Substitutions in a minibinder against a trigger factor C-terminal domain-containing protein

Target sequence: MQASIKKLPDYKQIASQVKKGEVKVTPEEIEKIRQEKERREKERVRQEILQKVAEEAEIEIPEDMVQRERDLILNNLKQQVSQMLQMSFEDYLKKIQKTEQELAQSLLPEAEKRVKNLLVLKAVAEKENIRASEEEIKKETDKILRSYPNVQNIDENQLKEYTKEVIRNEKTLQLLESFIGN

Starting binder, 65 residues: SIILFFAYLLLKDDEYFEKFYYKFVIQRFGKNSDSDDDFDDDDDDNSEYDIYNYRRDFEILIKLL

Predicted structure:
């Protein structure tokens, strides 16, 4: 028994009735792509500056500082797995075929890189007398609290100290970027 | 994988990703941060370096998958 089509319709007429929509890229889509490329290049430049400064610096890195940074990264990964991937951390570990200890060990190179970057930023900020003003700290802290008004029992002192460091590091990187050759 | 596809979409949407970052910050210093407010923020550059590290963490997480 051979396969056959018993009725073949007017496929040319049927196809001619199908309409292809116009494909356009809106100005908003173009601007979003441009902004993403600018962000990525800015990040690349910042990392290159930090790497080159750290390579020429004589930095003594306390082992406990690297361990604490590694633990902070690990805690952030746990939260991201839960919130962004909607997975239990146990299932994530099974999927990547690692124990928590093996994952933590694998984070040490990134933790060391971040500690070097932080020490460079702190040293430059001290030499350049770069600080977060009380006004800037309050503005940024208020912005965070306003965005999440239902949060209770906030340790405001810790949030302010965190914000102070974030602002100082950002200002320091902006200064470093100002020296880039055009 | 469908997980990797959604992760990729998150990395491309800066505004959406920043909402996760600010949720993370508030959770670190407070409790009950399950608020999903419209975050209509002006262009404030004070957190770009910290957001980069937060995004870098997510990239590490996905790369291991």
């Amino acid at each position: 028994m051979q396969a056959s089509i018993k009725k073949l319709p007017d496929y040319k007429q049927i196809a001619s009735q199908v309409k292809k929509g116009e494909v356009k890229v809106t100005p908003e889509e173009i601007e979003k792509i441009r902004q993403e490329k600018e962000r990525r290049e800015k990040e690349r430049v910042r990392q290159e500056i930090l790497q080159k400064v750290a390579e020429e610096a004589e930095i003594e890195i306390p082992e406990d500082m690297v361990q604490r940074e590694r633990d902070l990264i690990l805690n952030n990964l746990k939260q991201q797995v839960s919130q962004m991937l909607q997975m239990s951390f146990e299932d994530y570990l099974k999927k990547i075929q690692k124990t928590e200890q093996e994952l933590a060990q694998s984070l040490l190179p990134e933790a060391e890189k971040r500690v070097k970057n932080l020490l460079v930023l702190k040293a430059v900020a001290e030499k350049e007398n770069i600080r977060a003003s009380e006004e800037e700290i309050k503005k940024e802290t208020d912005k965070i609290l306003r965005s999440y008004p239902n949060v209770q029992n906030i340790d405001e002192n810790q949030l302010k100290e965190y914000t102070k460091e974030v602002i100082r590091n950002e200002k320091t990187l902006q200064l470093l970027e100002s020296f880039i050759g055009n | 994988s469908i997980i990797l596809f959604f992760a990729y979409l998150l990395l491309k949407d800066d505004e959406y990703f920043e909402k996760f970052y600010y949720k993370f910050v508030i959770q670190r210093f407070g409790k009950n941060s399950d608020s999903d407010d419209d975050f209509d923020d002006d262009d404030d550059d004070n957190s770009e370096y910290d957001i980069y590290n937060y995004r870098r963490d997510f990239e590490i997480l996905i790369k291991l998958l």

The site was mostly helical. Binder helix 3 lay along the target's L77, V81, M84, L85 and Y92, with charged E110 and R114 nearby, while helix 2 covered a second patch around I144, Y148 and Y162. Every structure and binding outcome here came from computation, not experiment. Substitutions always refer to the binder, and each design was compared with the template, meaning the best design up to that point.

1. L11I and D50T were modelled together, and the verdict was neutral. D50 had hydrogen-bonded to target Y162 and rested against V166, whereas threonine only grazed them, so that bond appeared dispensable. Position 11 stayed at the fringe of the interface. The starting design remained the template.

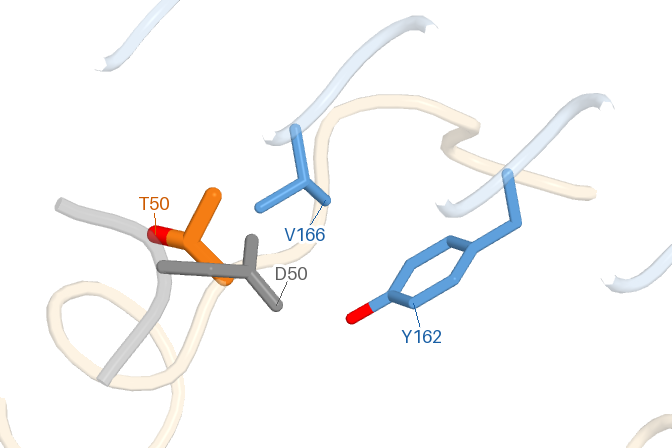
D50T beside target Y162 and V166, with the old side chain gray, the new one orange and target residues blue. These views use one predicted model apiece and draw its polar contacts as dashes; the description keeps to bonds found in a majority of the models.

2. Adding F29E, N46D, F58N and I62T left the template as by far the better predicted binder. F29 had contacted target L159 and Y162, F58 had covered M84 and L85, I62 had met L85, and N46 had touched I167. The variant could not be placed reliably. Putting polar groups on both hydrophobic patches was a plausible cause, though no single substitution could be blamed.

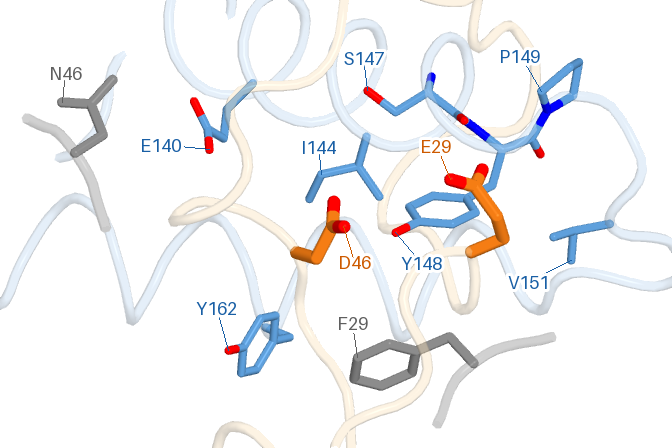
F29E and N46D laid onto the template's pose, near target I144, Y148 and Y162.

3. Grafting D37A and L64V onto the template left its computed grip about the same, and neither was kept. Alanine gave up the loop's contact with target P149, while valine, though shorter than leucine, still reached target I96.

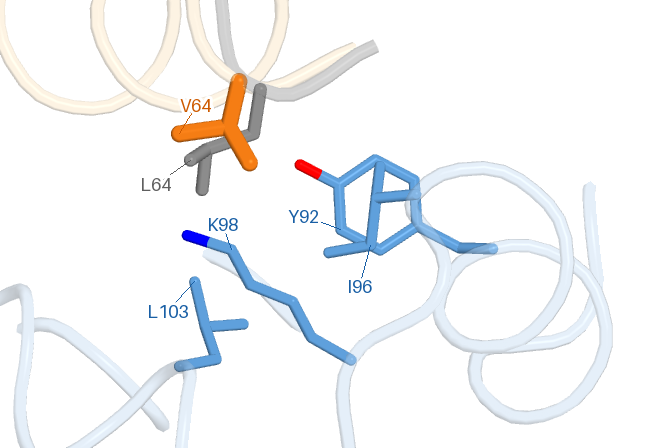
L64V with target Y92, I96, K98 and L103.

4. Per the model, I3L with I26D probably impaired recognition. I26 had nestled among target I144, Y148, V151 and I154, but aspartate found no stable partner. The binder adopted a different pose, with residue 3 moving from target L85 to L77 and L107. The cost of burying a charge made I26D the likelier culprit.

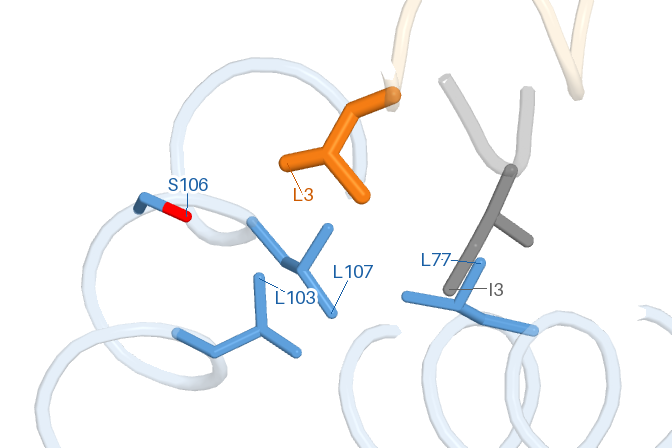
I3L near target L77 and L107, with the old binder laid onto the new pose.

5. For F17W with I60Q, the computed verdict was a large loss. F17 had leaned on target M84 and I60 on E110. Tryptophan added bulk and glutamine added polarity, but with no trustworthy pose the contacts could not show which mattered.

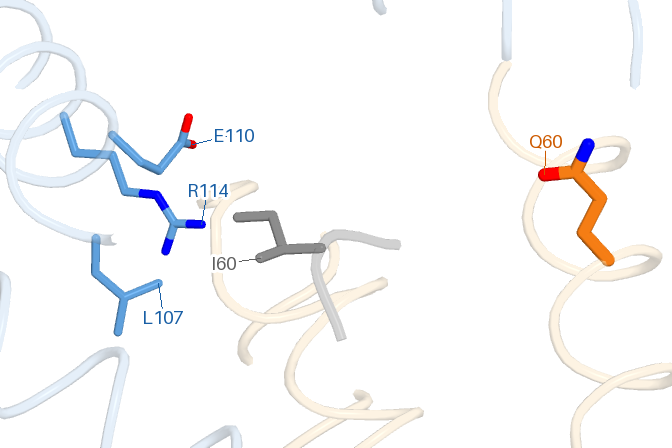
I60Q laid onto the template's pose, beside target L107, E110 and R114.

6. A design carrying K23M and F39G roughly matched the template as a predicted binder and was not adopted. Methionine preserved both the packing and the backbone hydrogen bond with target Y148, suggesting that lysine's charge was unnecessary there. F39 had only brushed target S147.

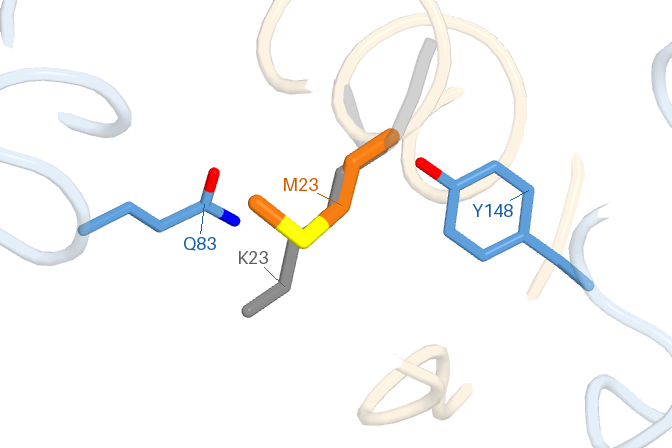
K23M with target Q83 and Y148.

7. Introducing K23N and K31E left the modelled grip essentially unchanged. N23 kept the backbone hydrogen bond to target Y148 but stopped packing against it, while E31 gained hydrogen bonds to target Q152 and N153. These changes may have offset each other, and the template stood.

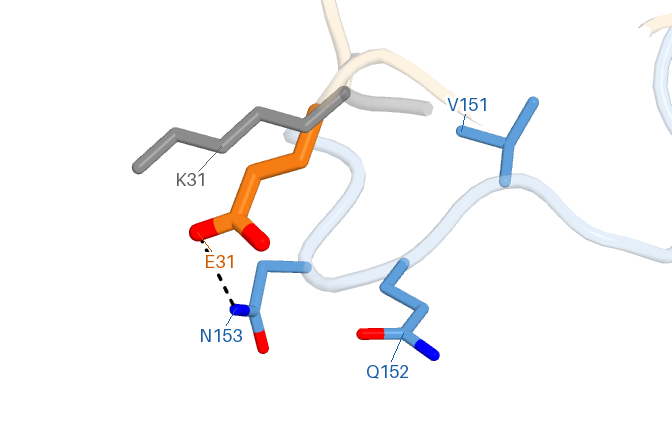
K31E with target V151, Q152 and N153.

8. According to the model, F24Y with L61I probably enhanced recognition. Y24 stayed against target Q79 but left N76. I61 retained the contacts with target L77, Q80, V81 and Y92 and lost the one with L85. Isoleucine's branching may have suited that largely nonpolar pocket, but the contacts did not explain the gain, and neither substitution was tested alone. This design became the template.

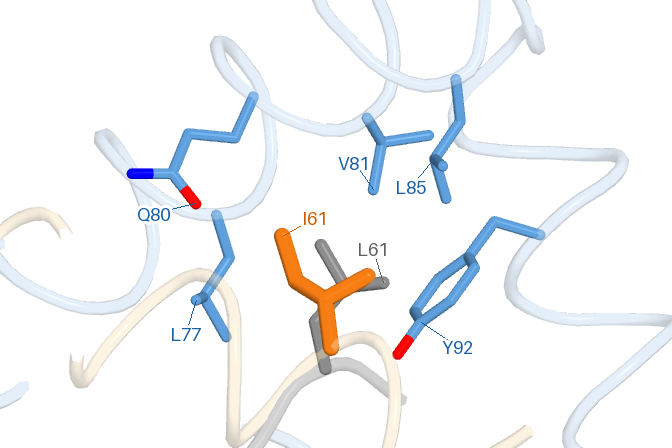
L61I among target L77, Q80, V81, L85 and Y92.

9. D40I with S47V drew a neutral prediction and was not carried forward. Both loop positions went from glancing contacts to packing, I40 against target R146 and V47 against V166. Meanwhile, binder N46 and E48 lost target L72 and L118, so the loop seemed merely to trade contacts.

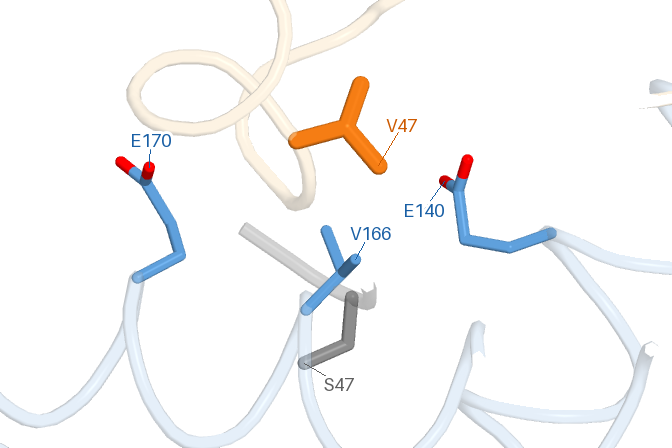
S47V near target E140, V166 and E170, with the old binder laid onto the new pose.

10. Against a design with F6E, Y24H, I26K and D57L, the template was expected to bind far better. No dependable pose emerged. Leucine could not replace D57's salt bridge to target R114, and lysine put a charge where I26 had met the hydrophobic patch around I144. Either seemed more damaging than altering F6, which skimmed target M84, or Y24, which touched Q79.

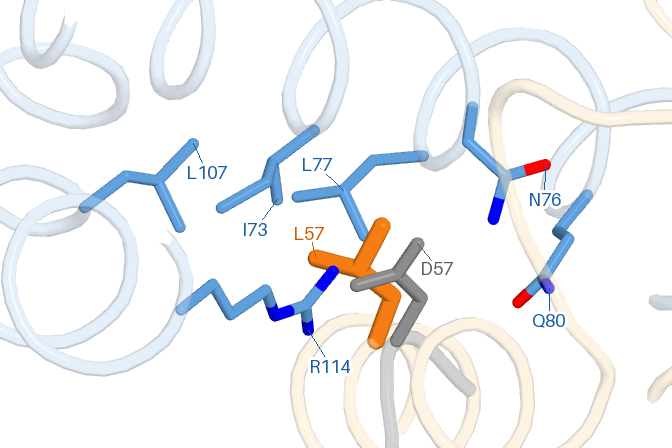
D57L laid onto the template's pose, near target N76, L77 and R114.

11. Putting D57E and F58L into the template greatly loosened its predicted grip. E57 kept the salt bridge to target R114 and added hydrogen bonds to N76 and Q80, but left L77. L58 held target M84 and lost L85, and the pose shifted. The longer acid and smaller hydrophobe, conservative as they looked, may have disturbed packing that new hydrogen bonds could not make up for.

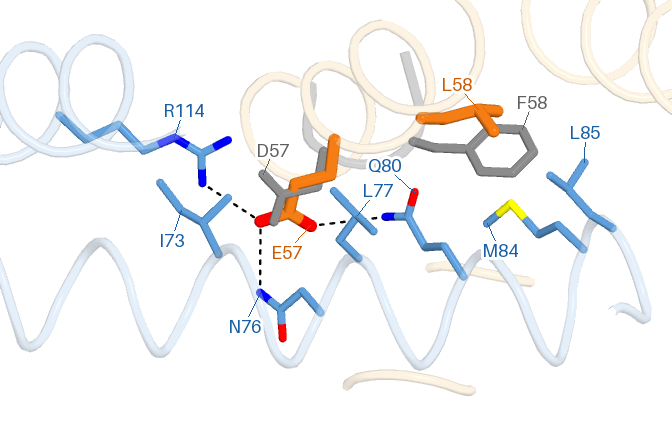
D57E and F58L with target N76, L77, Q80, M84, L85 and R114.

12. The model indicated that F20L, K23M, Y52L and L64V probably impaired recognition severely. L52 kept target E43 but lost Q47, while the other substituted residues kept their partners. The pose shifted, separating binder Y22 from target S147 and Y148. Since K23M and L64V had been tolerated on the earlier template, suspicion fell on the two aromatic-to-leucine changes.

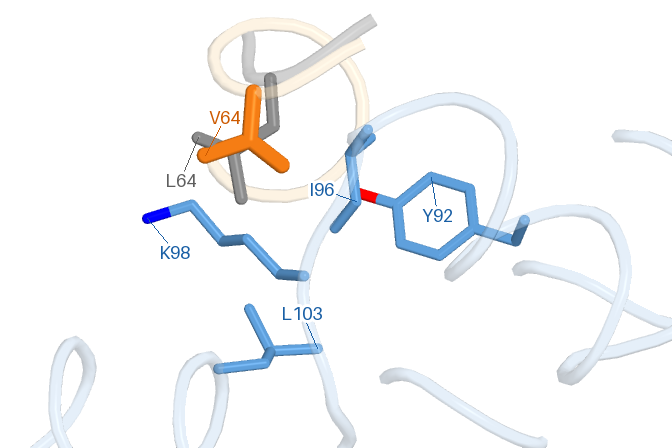
L64V beside target Y92, I96 and L103.

13. For L9S, K31G, Y49F and N53L, the modelled verdict was a large loss. In a shifted pose, residue 53 moved from target R114 to N169, and residue 49 left N76 and Y162 for I167 and E170. G31 no longer packed against target N153, and position 9 had no stable contact before or after. Leucine may have been a poor neighbour for R114, but its effect was not isolated.

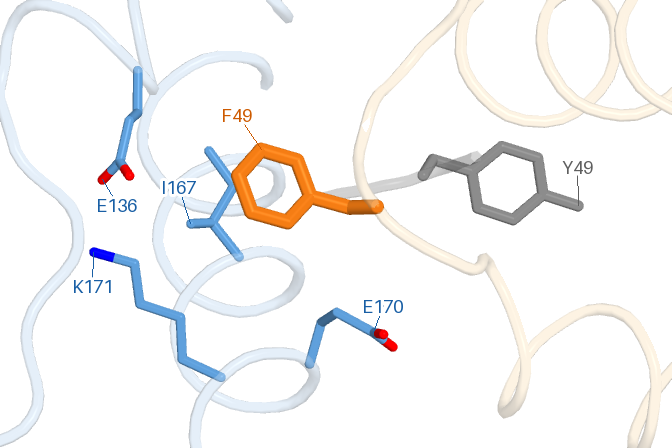
Y49F near target I167 and E170, with the old binder laid onto the new pose.

14. With F20M, Y24Q, E48S and Y49F, the design outperformed the template as a predicted binder and replaced it. Flexible M20 reached target Q83 as well as M84, and Q24 exchanged packing on Q79 for a hydrogen bond to Q83. S48 left target L118 and hydrogen-bonded to E69, an acid that would tend to repel glutamate. F49 lost the hydrogen bond to target N76 but packed against Y162, while binder R28 picked up N76 and Q79. The credit belonged to the whole set, though Y49F was evidently tolerable in this company.

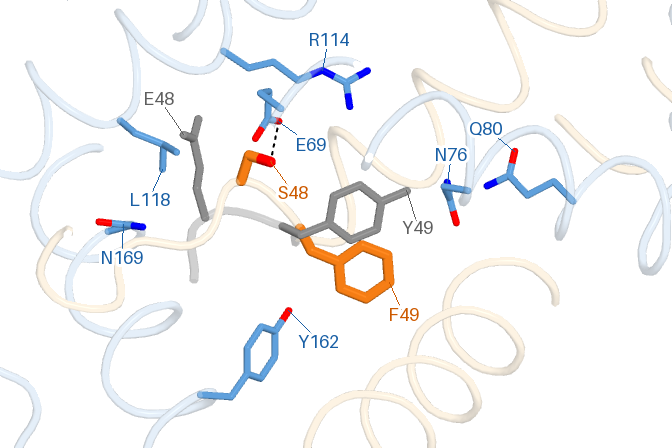
Y49F and E48S with target E69, N76, L118 and Y162.

15. Grafting L11A, D14E, F29M and Y54F onto the new template loosened its computed grip. E14 preserved the salt bridge to target R39, and L11 had been peripheral. F54 lost target N76. M29 packed against target Q158, L159 and Y162, but neighbouring binder G30 and K31 lost hydrogen bonds to the target backbone. That rearrangement or the missing tyrosine hydroxyl could have been responsible.

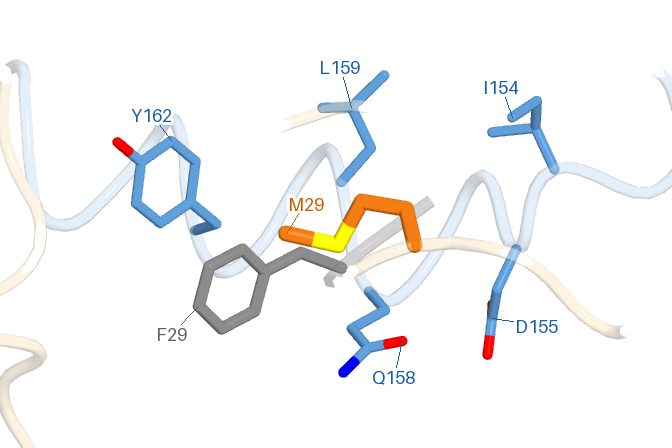
F29M with target D155, Q158, L159 and Y162.

16. Per the model, D14K with F49S probably weakened recognition. Lysine broke the salt bridge to target R39 by replacing an acid with a like charge. Serine kept the backbone hydrogen bond to target Y162 but lost the ring's packing. Both plausibly contributed, and the template was retained.

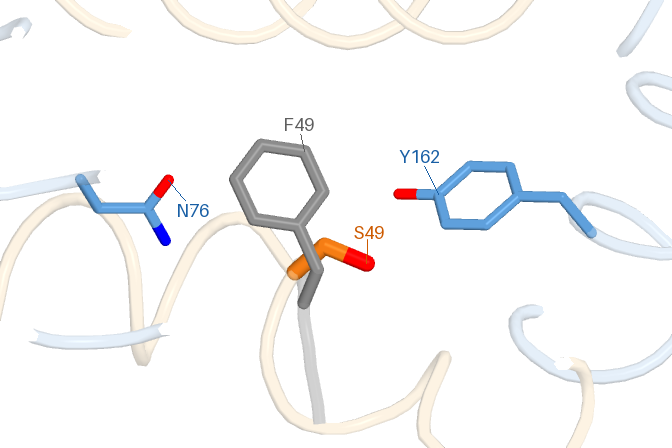
F49S with target N76 and Y162.

The best overall was design 14, which differed from the start by F20M, F24Q, E48S, Y49F and L61I. It was predicted to bind far better than the starting design, with a confidently modelled interface.

Final sequence: SIILFFAYLLLKDDEYFEKMYYKQVIQRFGKNSDSDDDFDDDDDDNSSFDIYNYRRDFEIIIKLL

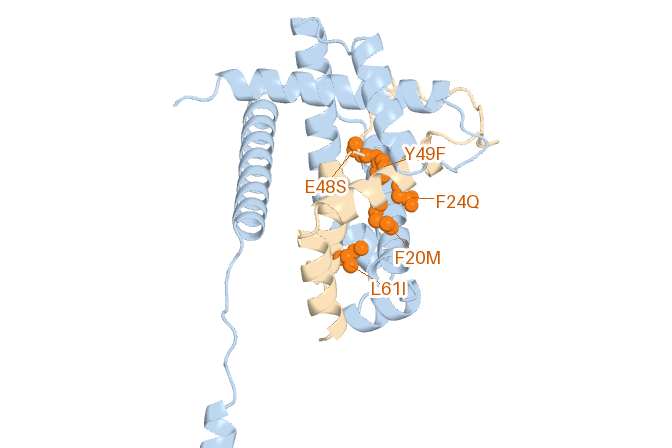
The final complex, with the target pale blue, the binder pale orange and side chains that differ from the start as orange spheres.

Overall, the predictions favored a binder that covered both hydrophobic patches, although the substitutions came in groups and each positional preference was an inference. On helix 3, that meant phenylalanine at 58 against target M84 and L85, an aliphatic residue such as isoleucine at 61 against L77, V81 and Y92, and tyrosines at 52 and 54. At the other patch, it meant a hydrophobe at 26 for target I144 and Y148, with aromatic rings at 29 and 49 for Y162.

Around those patches, the favored design placed aspartate at 57 opposite target R114 and an acid at 14 opposite R39. It also had methionine at 20 and glutamine at 24 beside target Q83, and serine at 48 beside E69. Binder positions 23, 37, 39, 40, 47 and 50 appeared forgiving. The predictions argued against charges at 26, polar residues at 29, 49 or 58, charge reversal at 14, and even modest reshaping of 57 and 58 together.